# Minibinder variants against a C_GCAxxG_C_C family protein

The target is a C_GCAxxG_C_C family protein from Planctomycetota.

Target sequence: MKSKEAVSYYRGKENFNCAQAILKAYQEDFNITDQQILEYKKFGGGKAEGGVCGALFAAKKLIHNEDISNHVEQHFSKAAGAITCREVLSLKQLSCHKCVENIAESLDEYLKGKK

Starting binder sequence: GKKKKLSKKELKRIVSENFVEQEELLYNFKEEKGGESPEFYRRVVSGSDKRLYREAVKYIAEKLELDEEVIEEFMKRLRKQ

Predicted starting complex, target first:
Amino acid sequence: MKSKEAVSYYRGKENFNCAQAILKAYQEDFNITDQQILEYKKFGGGKAEGGVCGALFAAKKLIHNEDISNHVEQHFSKAAGAITCREVLSLKQLSCHKCVENIAESLDEYLKGKK
Amino acid sequence: GKKKKLSKKELKRIVSENFVEQEELLYNFKEEKGGESPEFYRRVVSGSDKRLYREAVKYIAEKLELDEEVIEEFMKRLRKQ
């Protein structure tokens, strides 16, 4: 279970944003390079396409099955109330740490199904 | 880039470009200090508790690698809302 690791990376010692935290936690599972993690700094604060939450954006990039990716998005949206970073922060249904946790748990399930 | 004083126009632009992340980190600061009440938020944003205000500004500026004056301008904008 890597969801606790993902939450710990979010604004932890290395000051990762939510997208970077997801990539770092699942680095070995998806063969992610350190350079890719660095590049995802630019997707924080709703700067990803469509203003999407960085954690969700990262997960959608890692999951290559469109049906599963859409399910993760819908699951996140039900918990957070929205999918954009600005709306999620405004609604305050999930904290930023809980958003990372939600996405990481979905990734844990995805990886478990692939084994 | 902290080598030169920012014009007022540039300062407002940088605040706007980083607004959501500043809000994110302000929320995280509140969680770290255990303050869930609206009074805690207003004491930070208004600057009525000068020590807490400076701590919040410094925290956000360090995490985003921005000048503290950017965060101070962000706080001013929040006070107007």

All structures and binding outcomes on this page come from computation, and none has been measured.

## E24D and E31R

Under E24D and E31R, the predicted interface becomes far weaker than in the template (the best design so far, here the starting binder). In the template, E24 on helix 1 hydrogen-bonds to target Y10, forms a salt bridge with R11 and lies against Y10, L89 and C96, while binder E31 only grazes target S95 and H97. The variant has no reliable pose. Aspartate may be too short for this site, although the charge reversal at 31 could also contribute.

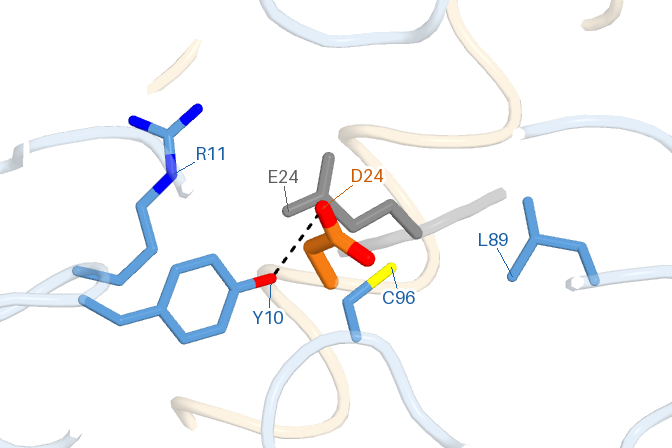
E24D beside target Y10, R11, L89 and C96, with the old side chain in gray, the new one in orange and target residues in blue. Dashes in these pictures mark polar contacts in a single prediction; the discussion ignores those that don't recur across predictions.

## E17M, V20A, E23K and L25T

Compared with the template, E17M, V20A, E23K and L25T give much weaker predicted binding. All lie on helix 1. V20 rests on target G45, C85 and R86, and L25 on target R11, whereas E17 and E23 just brush target K47 and L89. The variant cannot be placed with confidence, plausibly because alanine and threonine offer less nonpolar surface.

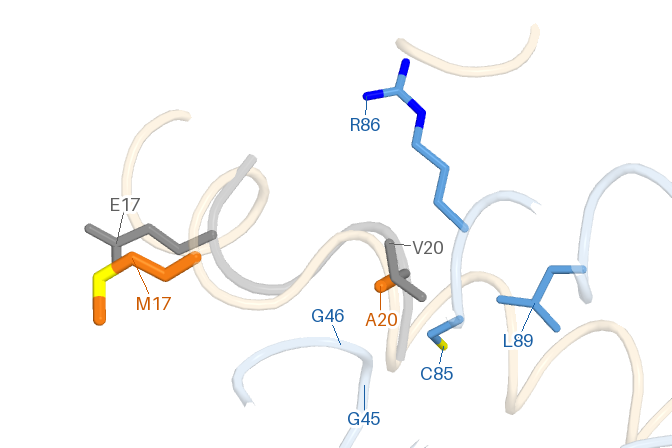
V20A and E17M with target G45, C85, R86 and L89.

## E24D and L64V

Predicted binding after E24D and L64V deteriorates, and the template stays. L64, on helix 3, has only marginal contact with target R11, while E24 is closely engaged with target Y10 and R11. Again no dependable pose emerges. The recurrence of E24D makes the shorter acid the likelier cause.

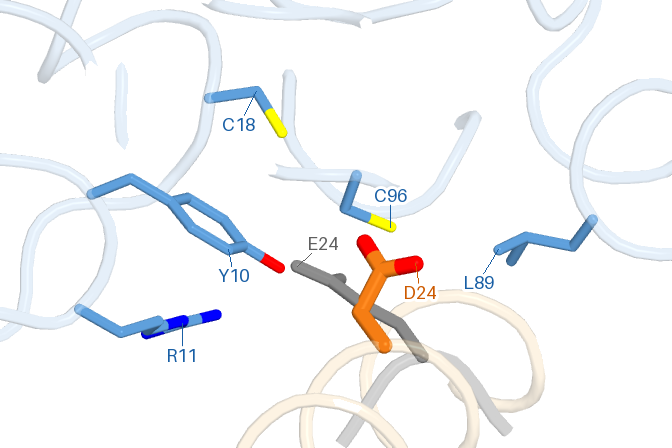
E24D among target Y10, R11, L89 and C96.

## E23L and E32K

Our model suggests that E23L and E32K enhance recognition of the target, so this variant becomes the template. Where E23 hardly reaches target L89, L23 packs against it, a natural pairing of nonpolar side chains. Position 32 makes no stable contact before or after. Binder F19 and K63 also settle against target R86 and N15, respectively. The leucine is the more visible explanation, but neither mutation is tested alone.

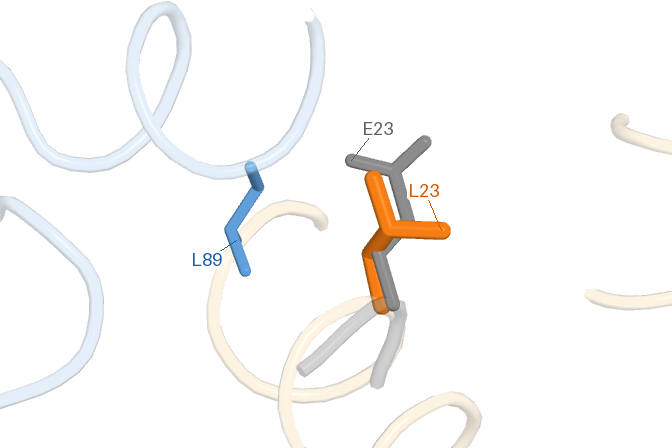
E23L next to target L89.

## K3Y, V20Y, K30M and E39A

The predicted effect of K3Y, V20Y, K30M and E39A on binding is an improvement, and all four are carried forward. Only position 20 is in steady contact with the target. Tyrosine keeps valine's contacts with target G45 and R86 and trades C85 for L89, while binder F19 leaves R86. A broad ring may cover this patch better, though the other mutations could act indirectly.

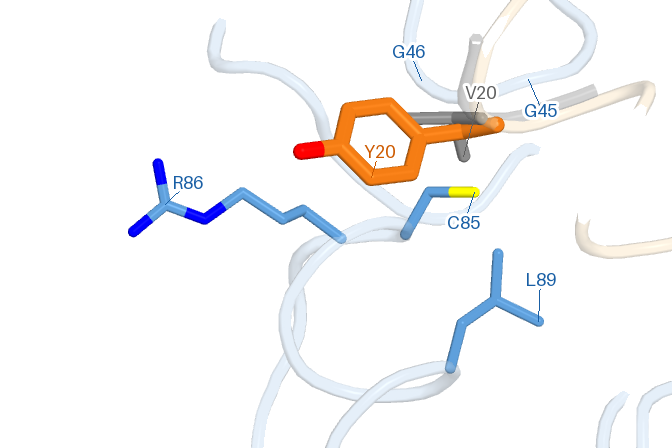
V20Y with target G45, C85, R86 and L89.

## E17Q, N18Q, Y20T and L64W

Under E17Q, N18Q, Y20T and L64W, the modelled interface becomes much weaker. T20 touches target G45 and C85 but gives up the tyrosine's packing on R86 and L89. Q18 loses the asparagine's hydrogen bond to target K47, Q17 retains a backbone bond to that lysine, and W64 only skims target R11 and K41. Binder E21 also switches its salt bridge from target R11 to K47. Lost coverage at position 20 is a plausible cause.

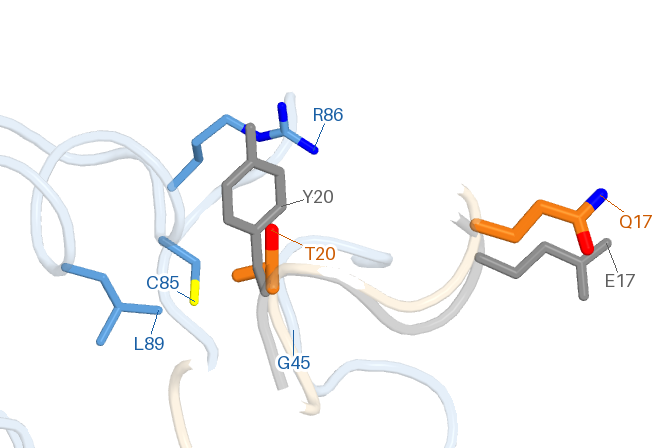
Y20T and E17Q with target G45, C85, R86 and L89.

## L25I, L66Y, M75F and K76R

Set against the template, L25I, L66Y, M75F and K76R are about equivalent in predicted binding and are not kept. Isoleucine rests on target R11 as leucine does, and the other positions make no steady target contact. Elsewhere, gains and losses may cancel. Binder E31 and K32 gain hydrogen bonds to target H97 and the R11 backbone, while binder N28 loses its bond to Y10 and E65 its salt bridge with K41.

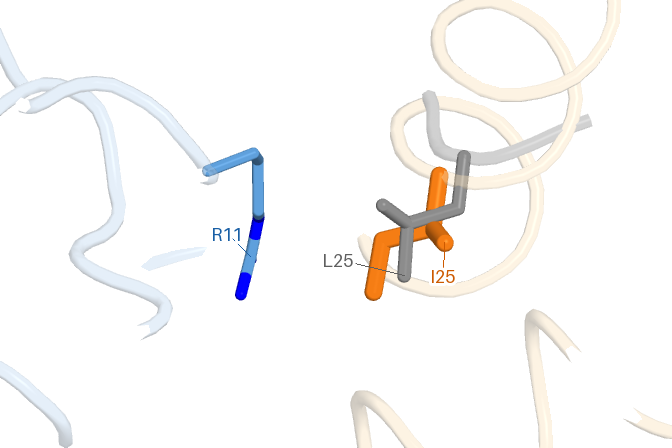
L25I beside target R11.

## E17K, E31F and L64Q

Computed binding after E17K, E31F and L64Q remains comparable, leaving the template unchanged. F31 lays its ring against target H97, which glutamate only grazes. However, K17 loses the backbone hydrogen bond to target K47, Q64 has no stable contact, and binder E21 lifts off target G44 and G45. Any benefit from the ring may be offset by these losses.

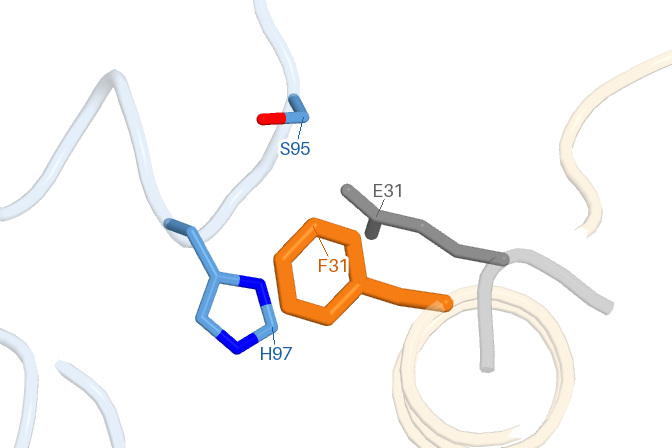
E31F near target S95 and H97.

## E17R, N18Q and E24R

Our model suggests that E17R, N18Q and E24R severely hinder recognition of the target. No trustworthy pose is found. In the template, E17 and N18 hydrogen-bond to target K47 and E24 pairs with target R11. The mutations put positive charge near both basic residues, so repulsion is a reasonable inference, as is crowding at position 24.

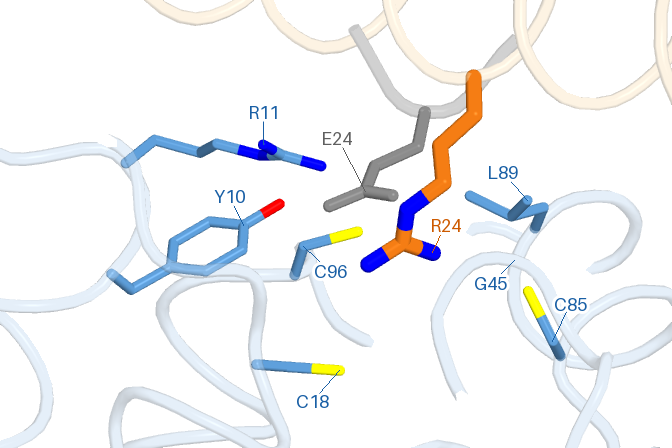
E24R, with the variant overlaid on the template's pose, among target Y10, R11, L89 and C96.

## E21D and E24Q

The effect of E21D and E24Q on predicted binding is a reduction. Q24 still lies against target L89 and C96 but loses both the hydrogen bond to Y10 and the salt bridge with R11. On the same helix, D21 leaves target R11 and G44, instead pairing with K47 and hydrogen-bonding to the G45 backbone. Neither position now neutralizes R11, which may explain the decline. Glutamine has glutamate's length, so charge also seems to matter at 24.

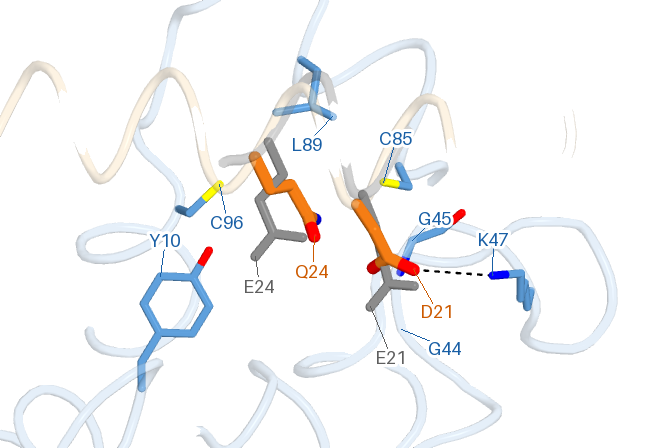
E24Q and E21D with target Y10, G44, G45, K47, L89 and C96.

## Y20W, E21D, Y27L and E65L

Under Y20W, E21D, Y27L and E65L, the interface is expected to weaken. W20 covers the same target residues as tyrosine, and D21 again exchanges target R11 for K47. On helix 1, Y27 spans target L89 and K92, but leucine reaches only K92. In a binder loop, L65 cannot form the glutamate's salt bridge with target K41. Binder E31 gains hydrogen bonds to target S95 and H97, apparently too little to compensate.

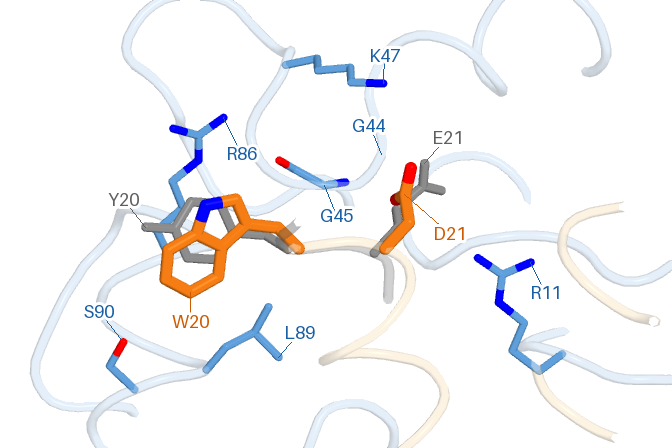
Y20W and E21D with target R11, G45, K47, R86 and L89.

## L23V, E24R and L25I

Relative to the template, L23V, E24R and L25I are far weaker in predicted binding, with no credible pose. Isoleucine at 25 preserves packing on target R11 in an earlier variant, so suspicion falls on the other two. Valine may not reach target L89 as L23 does, and arginine replaces the acidic partner of R11 with a like charge.

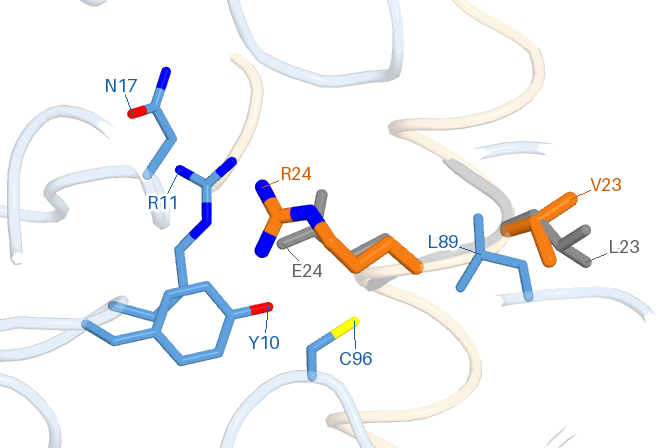
E24R and L23V, with the variant overlaid on the template's pose, near target Y10, R11, L89 and C96.

## E24D, Y27F and N28H

Modelled binding after E24D, Y27F and N28H deteriorates sharply. This time a pose is available: D24 keeps the hydrogen bond to target Y10 and the contact with C96, but loses the R11 salt bridge and the packing on Y10 and L89. That fits an acid too short for the site. F27 preserves the tyrosine's contacts. H28 gives up the asparagine's bond to target Y10, leaning instead on R11 and H97 and hydrogen-bonding to the latter, so it may share responsibility.

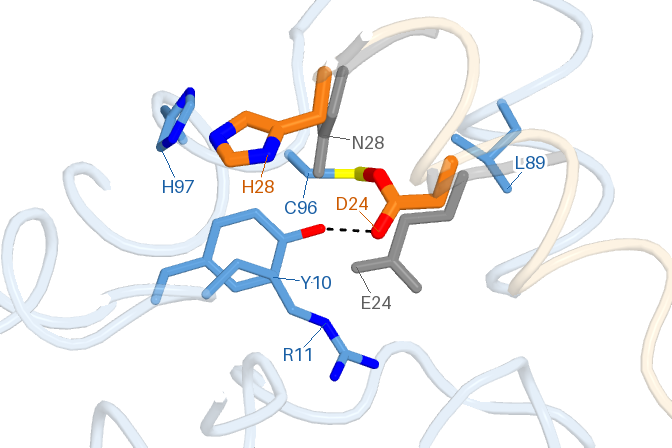
E24D and N28H with target Y10, R11, L89, C96 and H97.

## L11A and P38K

Our model suggests that L11A and P38K make little difference to recognition, and the template is retained. These positions, on binder helices 1 and 2, make no steady target contact before or after. The salt bridge from binder E24 to target R11 does drop out, which the mutated residues' contacts do not explain. That bridge alone is therefore unlikely to account for the value of E24.

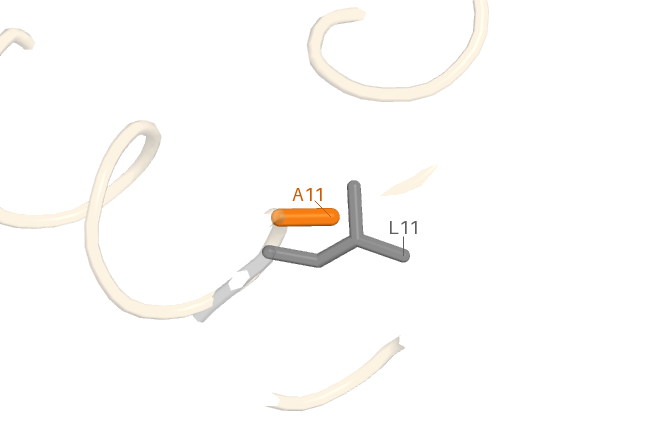
L11A, with no target residue near enough to be drawn.

## L23V, L25Q and E31Y

The predicted effect of L23V, L25Q and E31Y on binding is a large reduction, and the pose becomes uncertain. In the template, L23 and L25 supply nonpolar contact with target L89 and R11, while E31 sits at the margin by target S95 and H97. Since an aromatic residue at 31 appears tolerated earlier, shortening one leucine and making the other polar is the likelier problem.

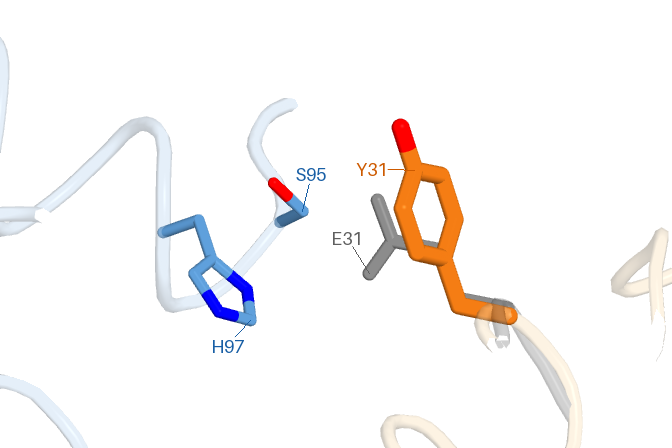
E31Y, with the variant overlaid on the template's pose, near target S95 and H97.

## Y20M, L23V, L25K and E31D

Under Y20M, L23V, L25K and E31D, the computed interface becomes far weaker and has no well-defined pose. Y20 and L23, which both rest on target L89, give way to smaller side chains. Lysine brings positive charge to where L25 meets target R11, while E31D alters only a glancing contact. Every variant containing L23V loses its pose, but each carries other likely liabilities.

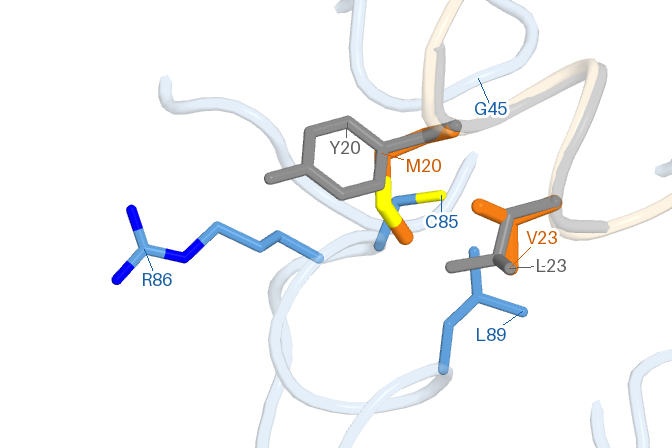
Y20M and L23V, with the variant overlaid on the template's pose, near target G45, C85, R86 and L89.

## N18Q, E31Q and K63R

Compared with the template, N18Q, E31Q and K63R give stronger predicted binding, and this variant takes its place. On helix 3, R63 keeps the backbone hydrogen bond to target N15 and packs against that residue. Q31 moves into firmer contact with target H97, although Q18 loses the hydrogen bond to target K47.

Binder E21 shifts its salt bridge from target R11 to K47, binder N28 and K32 engage R11, and binder L23 loses its packing on L89. Similar shifts occur in variants that do not improve, so the contacts only partly explain the gain.

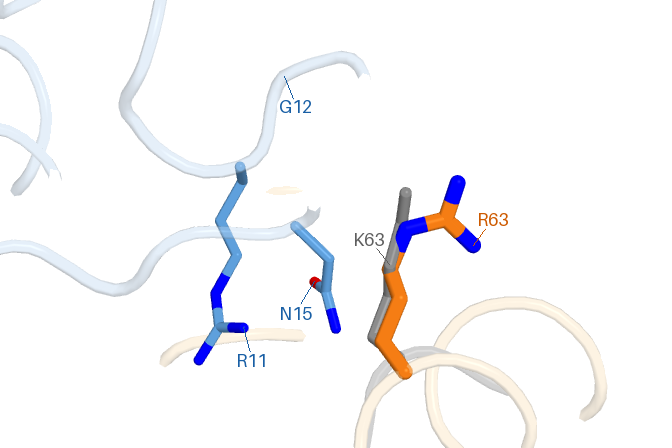
K63R with target R11, G12 and N15.

## Q31E, R63K and E68D

Predicted binding after Q31E, R63K and E68D declines. E31 hydrogen-bonds to target H97 where glutamine packs against it, K63 makes the same kinds of contact with target N15 as arginine, and position 68 on helix 4 has no steady contact. The contacts reveal no clear loss, but undoing two of the previous mutations hints that at least one of them helps.

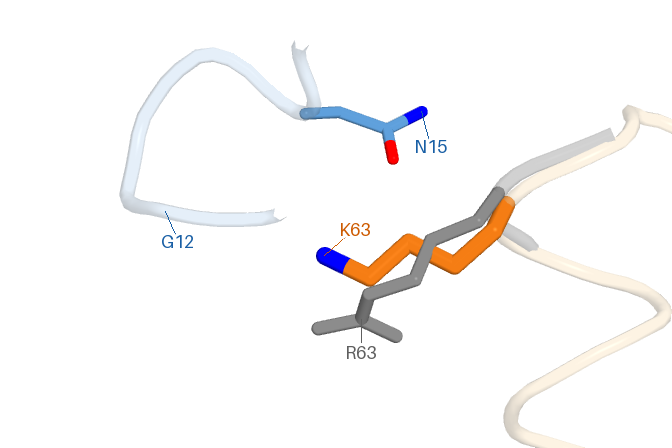
R63K beside target G12 and N15.

## E62D, R63K and K76R

Our model suggests that E62D, R63K and K76R hinder recognition of the target. Positions 62 and 76 make no stable target contact, and K63 keeps the interactions with target N15. Binder Y20 even gains a hydrogen bond to target R86, and binder L23 returns to L89, so the contacts do not explain the result. R63K is common to both weaker variants of this template, suggesting that arginine's broad guanidinium group suits the N15 loop, though it is never isolated.

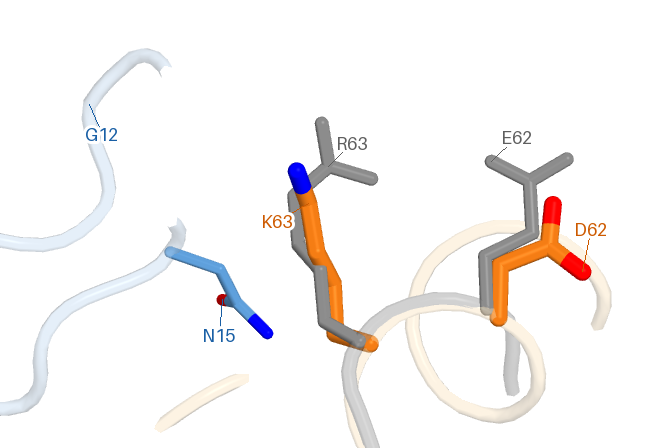
R63K and E62D with target G12 and N15.

## Final design and target preferences

The best design is the N18Q, E31Q and K63R variant, which also carries K3Y, V20Y, E23L, K30M, E32K and E39A. It has a confidently modelled interface and is predicted to bind far better than the starting binder.

Final binder sequence: GKYKKLSKKELKRIVSEQFYEQLELLYNFMQKKGGESPAFYRRVVSGSDKRLYREAVKYIAERLELDEEVIEEFMKRLRKQ

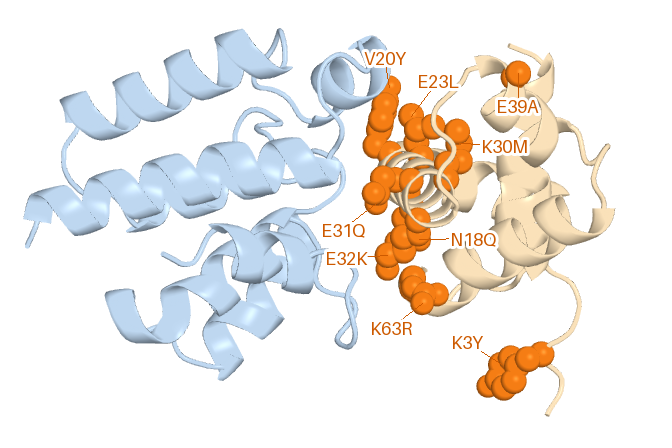
The final complex, with the target in pale blue, the binder in pale orange and side chains that differ from the start as orange spheres.

The predictions favor an interface carried by binder helix 1, with glutamate at 24 reaching target Y10, R11 and L89. Both length and negative charge seem to count, since every variant with aspartate, glutamine or arginine there is predicted to be weaker, although always alongside other mutations. Glutamate is also favored over aspartate at 21, where it lies over target G44 and G45 and pairs with K47 or R11.

Around these acids, the predictions favor broad or nonpolar side chains: tyrosine at 20 over target G45, R86 and L89, tyrosine at 27 against L89 and K92, and leucine or isoleucine at 25 against R11. Leucine is preferred at 23, although its contact with L89 comes and goes. At the edges, the best design places Q31 against target H97, N28 and K32 at R11, R63 at N15, and E65 opposite K41.

The changes to avoid, on these predictions, are replacing E24, shrinking the side chain at 20, shortening L23 to valine, making position 25 polar or charged, and returning R63 to lysine.